Side-chain swaps in a minibinder designed against the sulfur relay protein DsrH

The target is the sulfur relay protein DsrH from Piscirickettsiaceae.

Target sequence: MLFILNKNNCIARMHIENAAKGDIILLIEEAVYAAIENNQPRLASDAKVYALEPDMQARGITAKQCQCDTEYVDYNGFVELVATNNPVRSAF

Starting minibinder sequence: NEEEEEEVEELIRILHEMFRDFEDLFFYIMRRIARRINRREEEEGDEEAERLRRLFIRLFRKMLRIMKIAHEILEDIIDEIRRAAQ

Folding the sequences together gives this model.
């Protein structure tokens, strides 16, 4: 399942921590801050975590600041994730 | 009143189902648009596809924000309905 998160709140963190193998987490907008939190467990270790690179650049976040498991996607990668995954959910 | 509370909980369940159906429809439509953009890259080249991707993500962001606001308002309405039934 693809989860698209646009806030860095307790609900978003819960999805990141509880995601299962085969799940994909895509961080956009303010949720990209979750990629740089050093003490935050990203330990749903089976899920793939992506961050939208333009949103990181807009916030001054560099790859050096991010946890090493996080992968980065441009707009092409964003569209590809939406095109190839079903079901898709947002954390509300 | 037990009958009134039962009617309220059924309404709340229906409202939640409606929102879930809307979310399902939204992501279904967005996926179809994304697949169309990918096909256009193959047919029309990278520059036009890149423009369409930027427009797609702007639309997607706006719709996500609208859906979150709607969800928050729905939960507030549900809370008010529950209080009124007590």
């Amino acid at each position: 399942m693809l989860f698209i998160l646009n806030k860095n709140n307790c609900i978003a963190r819960m999805h990141i921590e509880n995601a299962a193998k085969g799940d994909i987490i895509l961080l956009i907008e303010e949720a990209v801050y979750a990629a740089i939190e050093n003490n935050q467990p990203r330990l749903a270790s089976d899920a793939k975590v992506y961050a939208l690179e333009p949103d990181m650049q807009a916030r001054g976040i560099t790859a050096k600041q991010c946890q090493c498991d996080t992968e980065y996607v441009d707009y092409n990668g964003f569209v590809e994730l939406v095109a190839t995954n079903n079901p898709v959910r947002s954390a509300f | 009143n037990e009958e009134e509370e039962e009617e309220v909980e059924e309404l709340i369940r229906i409202l939640h189902e409606m929102f879930r159906d809307f979310e399902d429809l939204f992501f279904y439509i967005m996926r179809r648009i994304a697949r169309r953009i990918n096909r256009r890259e193959e047919e029309e080249g990278d520059e036009e596809a890149e423009r369409l991707r930027r427009l797609f993500i702007r639309l997607f962001r706006k719709m996500l924000r609208i859906m979150k606001i709607a969800h928050e308002i729905l939960e507030d309405i549900i809370d008010e309905i529950r209080r009124a039934a007590q």

All structures here are computed, and every stated effect on binding is a prediction rather than a measurement.

Trial 1 makes the swap R20D in the binder's first helix, where Arg20 lies close to the like-charged target Arg89. The variant is predicted to bind about as well as the starting design, which remains the working design. Asp20 finds no steady partner, so reversing the charge yields no new salt bridge.

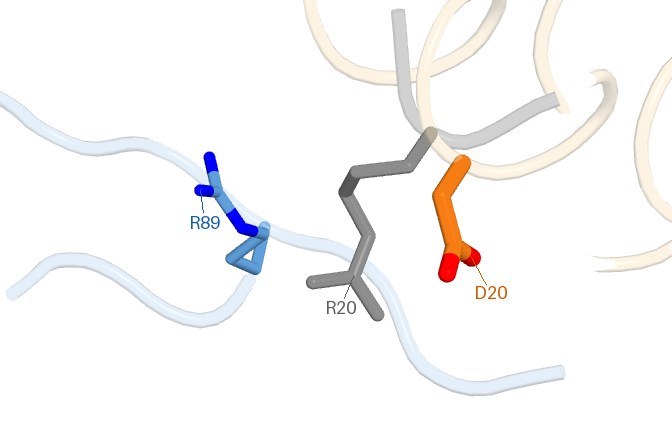
R20D beside target Arg89, with the old side chain in gray, the new one in orange and the target in blue. The close-ups each come from a single predicted structure, whose polar contacts are dashed; the text follows the consensus of the predictions, so the two can differ.

Trial 2 combines E23K/R53I. Binder Glu23 hydrogen-bonds to the backbone of target Ser90 and packs on Phe92, while Arg53, in the second helix, lies against target Tyr75, Asn76 and Val79 and hydrogen-bonds to Asn76. Predicted binding is worse, and the pair is dropped. The variant has no reliable pose, and either swap could be responsible, since both remove a hydrogen-bonding side chain.

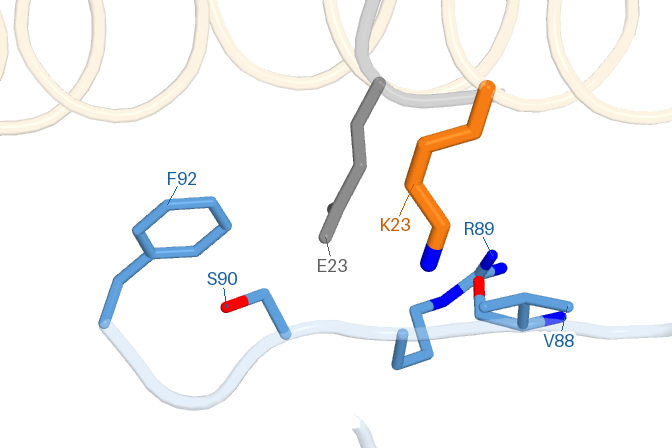
E23K laid onto the earlier design's pose, with target Val88, Arg89, Ser90 and Phe92.

Trial 3 pairs the same lysine with another swap, E23K/L64E. Binder Leu64 only grazes target Ile4, Ile28, Ser90 and Phe92. This variant is predicted to bind more weakly and is set aside. Its placement is also uncertain. Lysine may be unwelcome near target Arg89, and glutamate may suit the mostly nonpolar surroundings of position 64 poorly, but neither is tested alone.

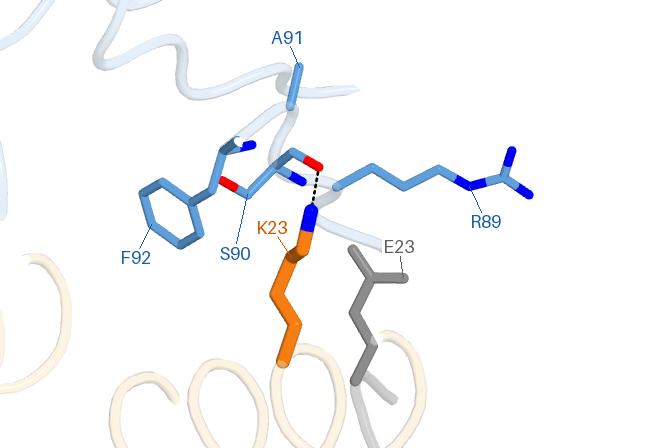
E23K with target Arg89, Ser90, Ala91 and Phe92.

In trial 4, R65K replaces a binder arginine that forms a salt bridge with target Glu29. Predicted binding is essentially unchanged, and the working design stays. Lys65 holds no steady contact, and binder Phe60 loses its packing on target Val82. The salt bridge appears dispensable.

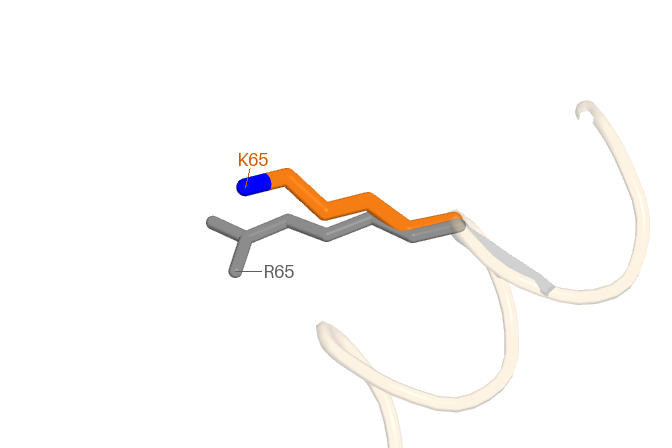
R65K, with the old binder laid onto the new pose and no target residue close enough to draw.

Trial 5 is F56L, at a second-helix residue that rests on target Phe78 and Val79. The variant is predicted to bind worse and is not kept. No dependable pose emerges, though a plausible reading is that leucine fills this hydrophobic spot less fully than the aromatic ring.

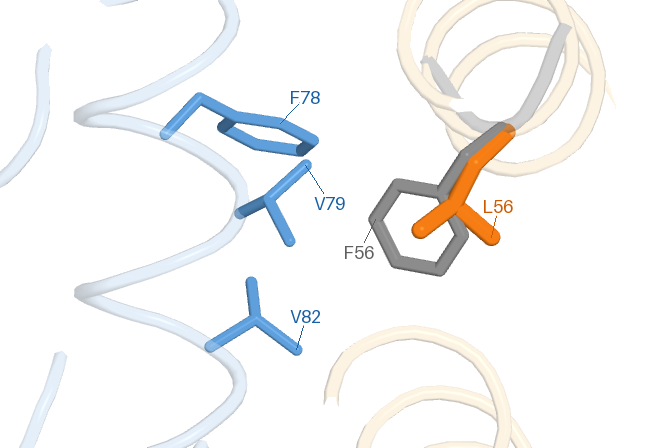
F56L with target Phe78, Val79 and Val82.

Trial 6 makes F60Y/L64V. Binder Phe60 packs against target Ile4, Phe78 and Val82, and Leu64 lightly brushes the target one helical turn along. Weaker binding is predicted, so both swaps are discarded. The model cannot place this variant with confidence. A hydroxyl among nonpolar residues could be costly, as could a shorter, branched side chain that favors helices less.

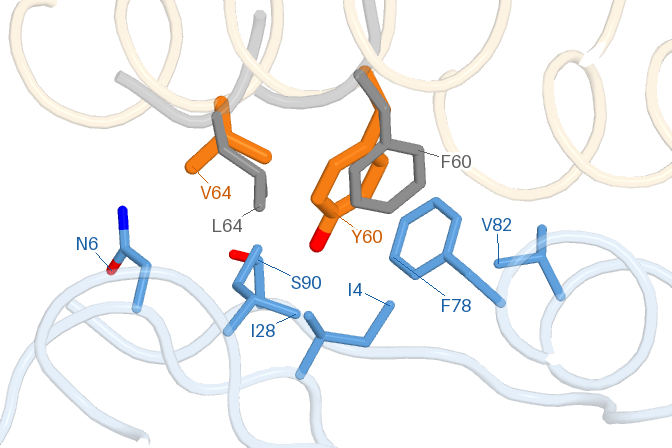
F60Y/L64V with target Ile4, Asn6, Ile28, Phe78, Val82 and Ser90.

Trial 7, R65Y/H71D, alters the binder arginine paired with target Glu29 and a histidine lying on target Phe92. The variant is predicted to bind about equally well and is not adopted. Tyr65 has no steady contact, Asp71 forms a salt bridge with target Lys7, and binder Glu23 loses its bond to the Ser90 backbone. Gains and losses may cancel.

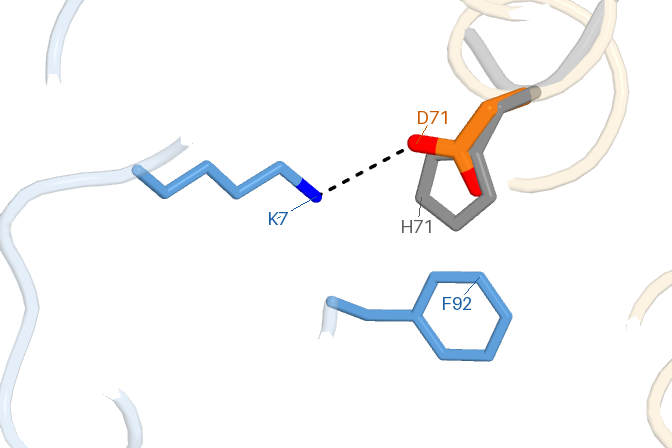
H71D with target Lys7 and Phe92, the old binder laid onto the new pose.

Trial 8 makes E23D/A34L in the first helix. Glu23 touches target Ser90 and Phe92, and Ala34 sits against target Val82 and Ala83. The pair is predicted to bind better and becomes the working design. Asp23 only skims its former partners, while Leu34 packs on Val79 and Ala83. Binder Arg53 gains a salt bridge to target Glu80 and Ile57 reaches Val79, although the Arg31 bond to target Asn86 and the Phe60 contact with Val82 lapse. Fuller coverage of the target's hydrophobic helix face is a likely reason, but the swaps are not separated.

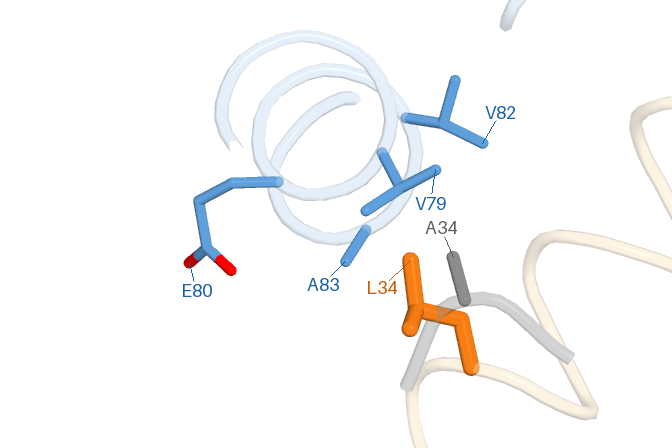
A34L with target Val79, Glu80, Val82 and Ala83.

Trial 9, L55A/I69E, changes two second-helix residues that have no steady contact with the target. Predicted binding holds level, and neither swap is retained. The new residues also stay clear of the target, which probably explains the tolerance.

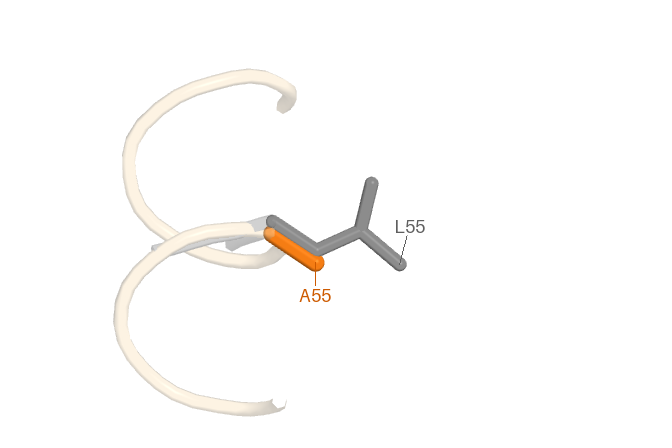
L55A, with no target residue close enough to draw.

Trial 10 is R53Y/M67F. Binder Arg53 now pairs with target Glu80, and Met67 packs on target Phe92. The variant is predicted to bind far worse and is rejected. It has no trustworthy pose. Tyrosine cannot preserve the salt bridge, and a rigid ring may fit poorly where methionine can flex, so either could contribute.

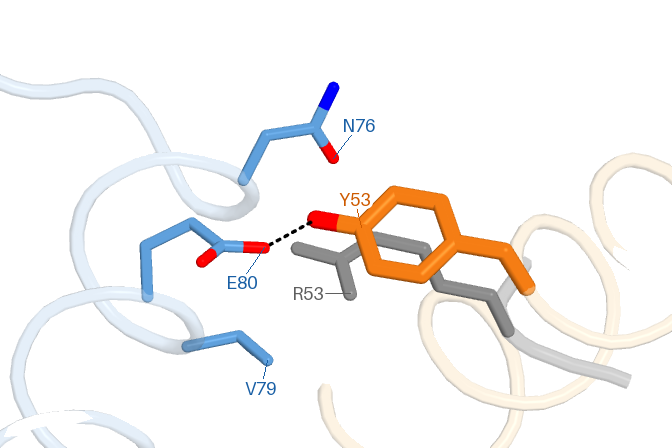
R53Y with target Asn76, Val79 and Glu80.

Trial 11 makes R20N, at a binder arginine that by now only brushes target Ser90. Tighter binding is predicted, and the swap joins the working design. Asn20 hydrogen-bonds to target Arg89 and packs against it, and binder Asp23 gains a bond to the Ser90 backbone. A neutral amide can accept a hydrogen bond from arginine, which may explain the gain. Merely removing the positive charge seems insufficient, since aspartate gave no benefit here, albeit in an earlier design.

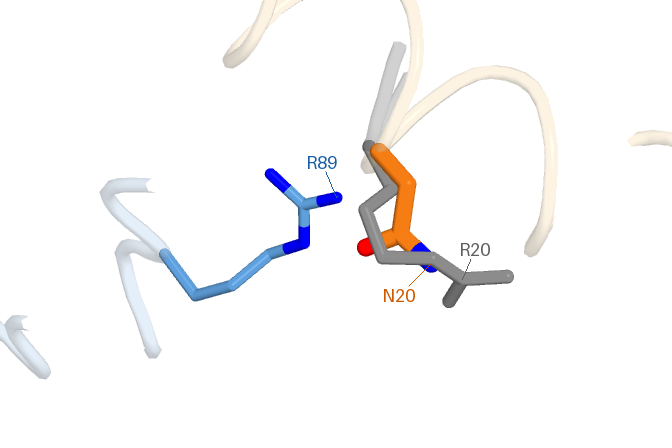
R20N with target Arg89, the old binder laid onto the new pose.

In trial 12, H16Y replaces a first-helix histidine with no steady target contact. The variant is predicted to bind much as before and is left aside. Tyr16 likewise finds no partner.

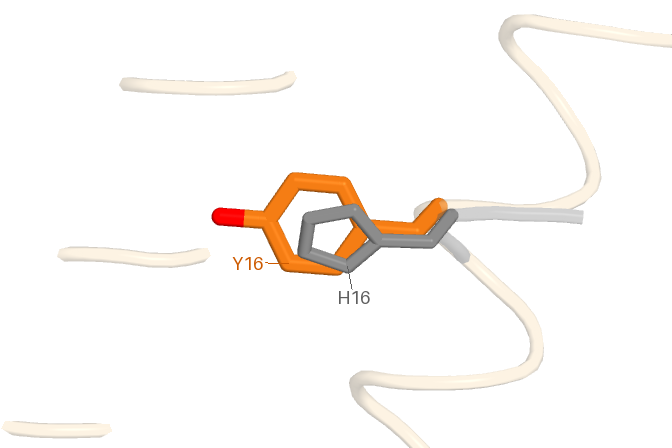
H16Y, with no target residue close enough to draw.

Trial 13 is F19W. Binder Phe19 packed on target Phe92 at the start but has no steady contact in the working design. The swap is predicted to weaken binding and is dropped. Trp19 gains no lasting contact, and neighboring Asn20 loses its hold on target Arg89. The larger ring may disturb the seating of this part of the helix.

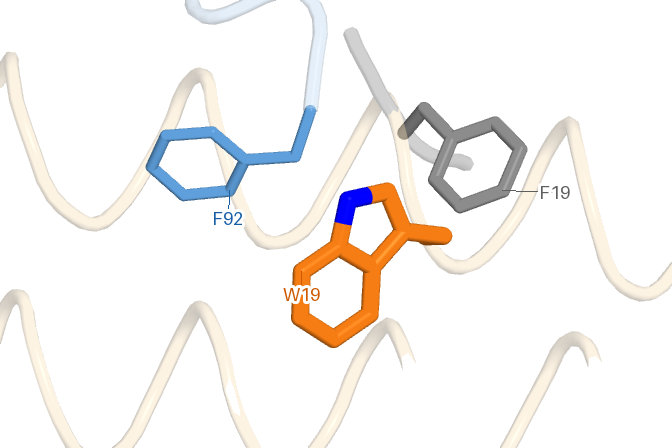
F19W with target Phe92.

Trial 14 combines R31Q/M67T. Binder Arg31 packs on target Val82, Ala83 and Asn86 and hydrogen-bonds to Asn86 and the Asn85 backbone, while Met67 lies on target Phe92. Predicted binding is far weaker, and the working design stands. Gln31 bonds to the backbone of Val82 and Asn85 and packs only on Val82, and Thr67 scarcely reaches Phe92. Binder Phe27 gains contact with Ser90 and Phe92, but Asn20 and Asp23 lose their bonds to the target. Both new side chains are shorter, and their reduced reach may underlie the loss.

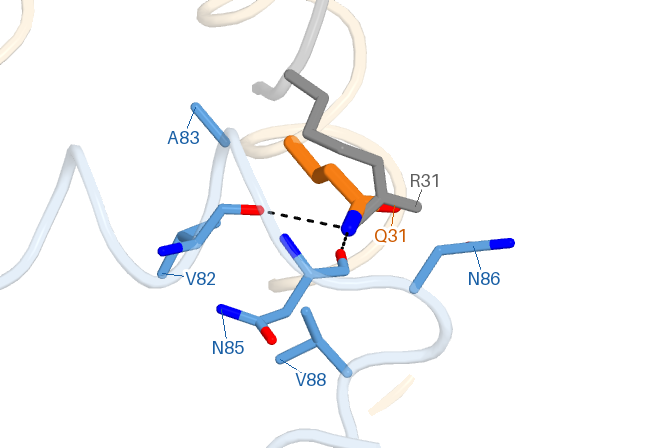
R31Q with target Val82, Ala83, Asn85, Asn86 and Val88.

Trial 15 applies F56L to the current working design, in which Phe56 packs on target Val79. The variant is predicted to bind far more weakly and is discarded. Leu56 hardly touches Val79. Together with trial 5, this suggests that the position needs the bulk or shape of the ring, and that hydrophobicity alone is not enough.

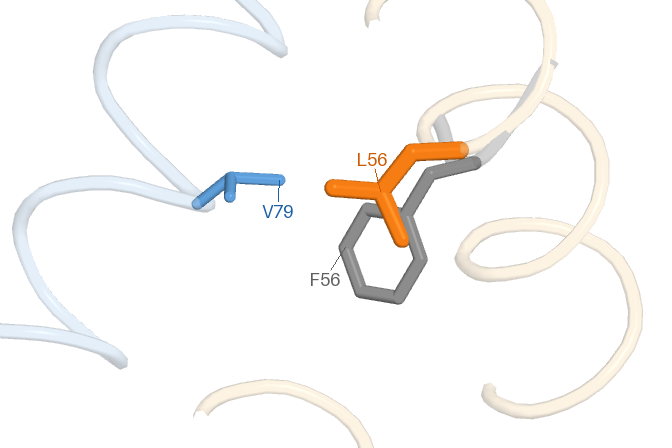
F56L with target Val79.

Trial 16 makes K68L/I69R. Binder Lys68 forms a salt bridge with target Glu29 and packs on Phe92, whereas Ile69 has no steady contact. The pair is predicted to bind more tightly and is carried forward. Leu68 nestles against target Asn6, Ile28, Glu29 and Phe92, while Arg69 stays free. Binder Phe27 gains Phe92 and Phe60 gains Tyr75, although Asn20 and Asp23 lose their bonds and binder Glu72 comes near the like-charged Glu29. The contacts suggest that nonpolar packing at 68 outweighs the salt bridge, but an effect of Arg69 is not excluded.

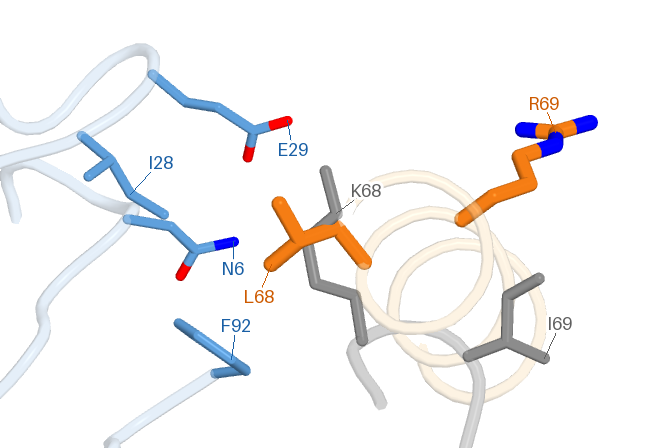
K68L/I69R with target Asn6, Ile28, Glu29 and Phe92.

Trial 17 is D21E/H71K. Binder Asp21 has no steady partner, and His71 rests on target Phe92. No clear change in binding is predicted, so the pair is not kept. Glu21 stays free, while Lys71 packs on Phe92 and hydrogen-bonds to the side chain and backbone of Ser90. Asn20 and Asp23 recover their bonds, but binder Phe27 and Leu64 lose Phe92, and Leu34 loses Ala83. The polar gains seem to be offset by lost packing.

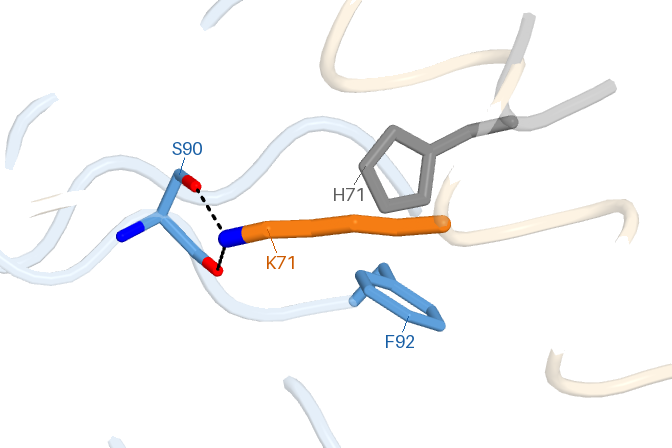
H71K with target Ser90 and Phe92.

In trial 18, M30A trims a first-helix methionine that has no steady target contact. The variant is predicted to bind better and becomes the working design. Ala30 only grazes target Val82, but binder Arg31 gains packing on Ala83, Leu34 gains Val82, and Asn38 hydrogen-bonds to target Glu80. Removing bulk probably lets the helix settle closer to the target.

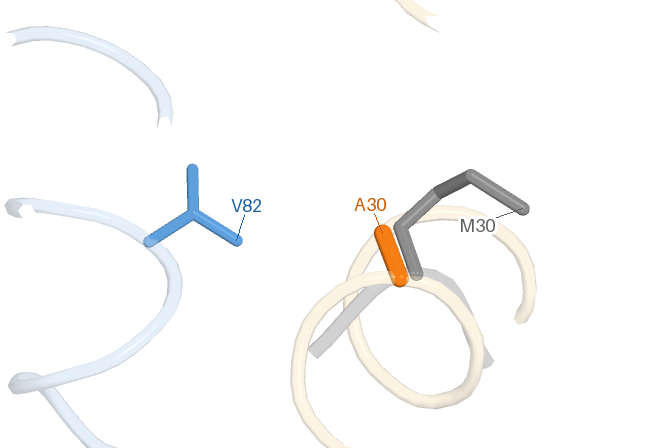
M30A with target Val82.

Trial 19 revisits H16Y, with binder His16 still lacking a steady partner. Predicted binding is about the same, and histidine is retained. Tyr16 again makes no lasting contact, consistent with a position outside the interface.

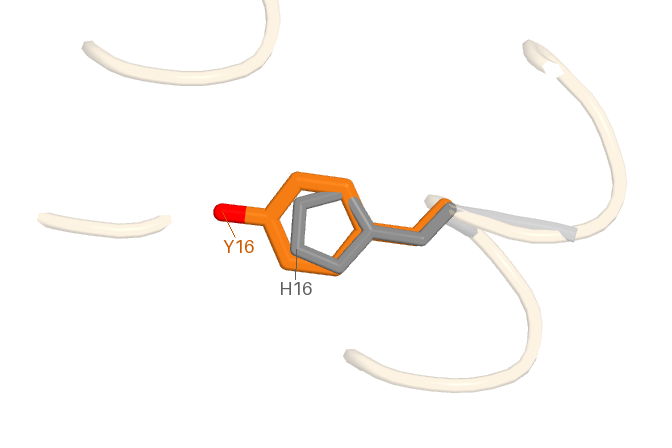
H16Y, with no target residue near enough to be shown.

The best design overall is that of trial 18. It carries R20N/E23D/M30A/A34L/K68L/I69R, has a confidently modelled interface, and is predicted to bind far better than the starting design.

Final minibinder sequence: NEEEEEEVEELIRILHEMFNDFDDLFFYIARRILRRINRREEEEGDEEAERLRRLFIRLFRKMLRIMLRAHEILEDIIDEIRRAAQ

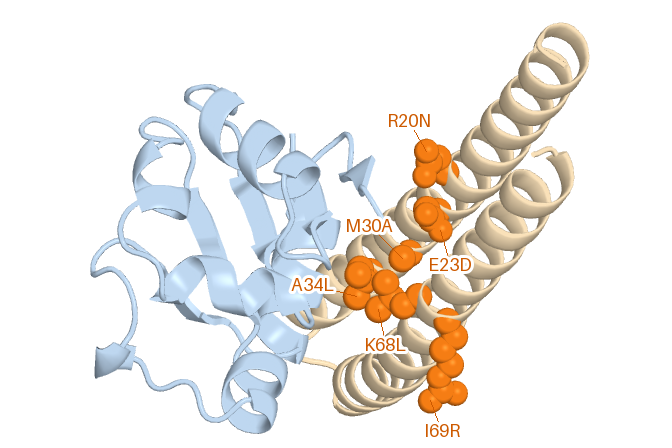
The final complex, with the target in pale blue, the binder in pale orange and side chains that differ from the start as orange spheres.

The predictions favor a binder that covers two largely hydrophobic areas of DsrH. On the target helix bearing Tyr75, Phe78, Val79, Val82 and Ala83, they favor binder Leu34, Ile57 and Phe60, with a small residue at 30. Phenylalanine is preferred to leucine at 56, even though it shows no steady contact in the final model. Around target Ile4, Ile28, Val88 and Phe92, the nonpolar binder residues Phe27, Leu64 and Leu68 provide the packing, joined by His71.

Polar contacts border these areas: binder Asp24 with target Arg89, Arg31 with the Asn85 backbone, Asn38 and Arg53 with Glu80, and Arg53 with Asn76. Asparagine is favored at 20, although its bond to Arg89 does not persist. Salt bridges to target Glu29 appear optional, and the swaps tried at binder positions 16, 21, 55, 65 and 71 bring no predicted gain.

The predictions disfavor Leu56 and Trp19. They also caution against Lys23, Tyr60 and the replacements tried for Arg31, Arg53, Leu64 and Met67, though these are seen only in pairs and their individual costs are unknown.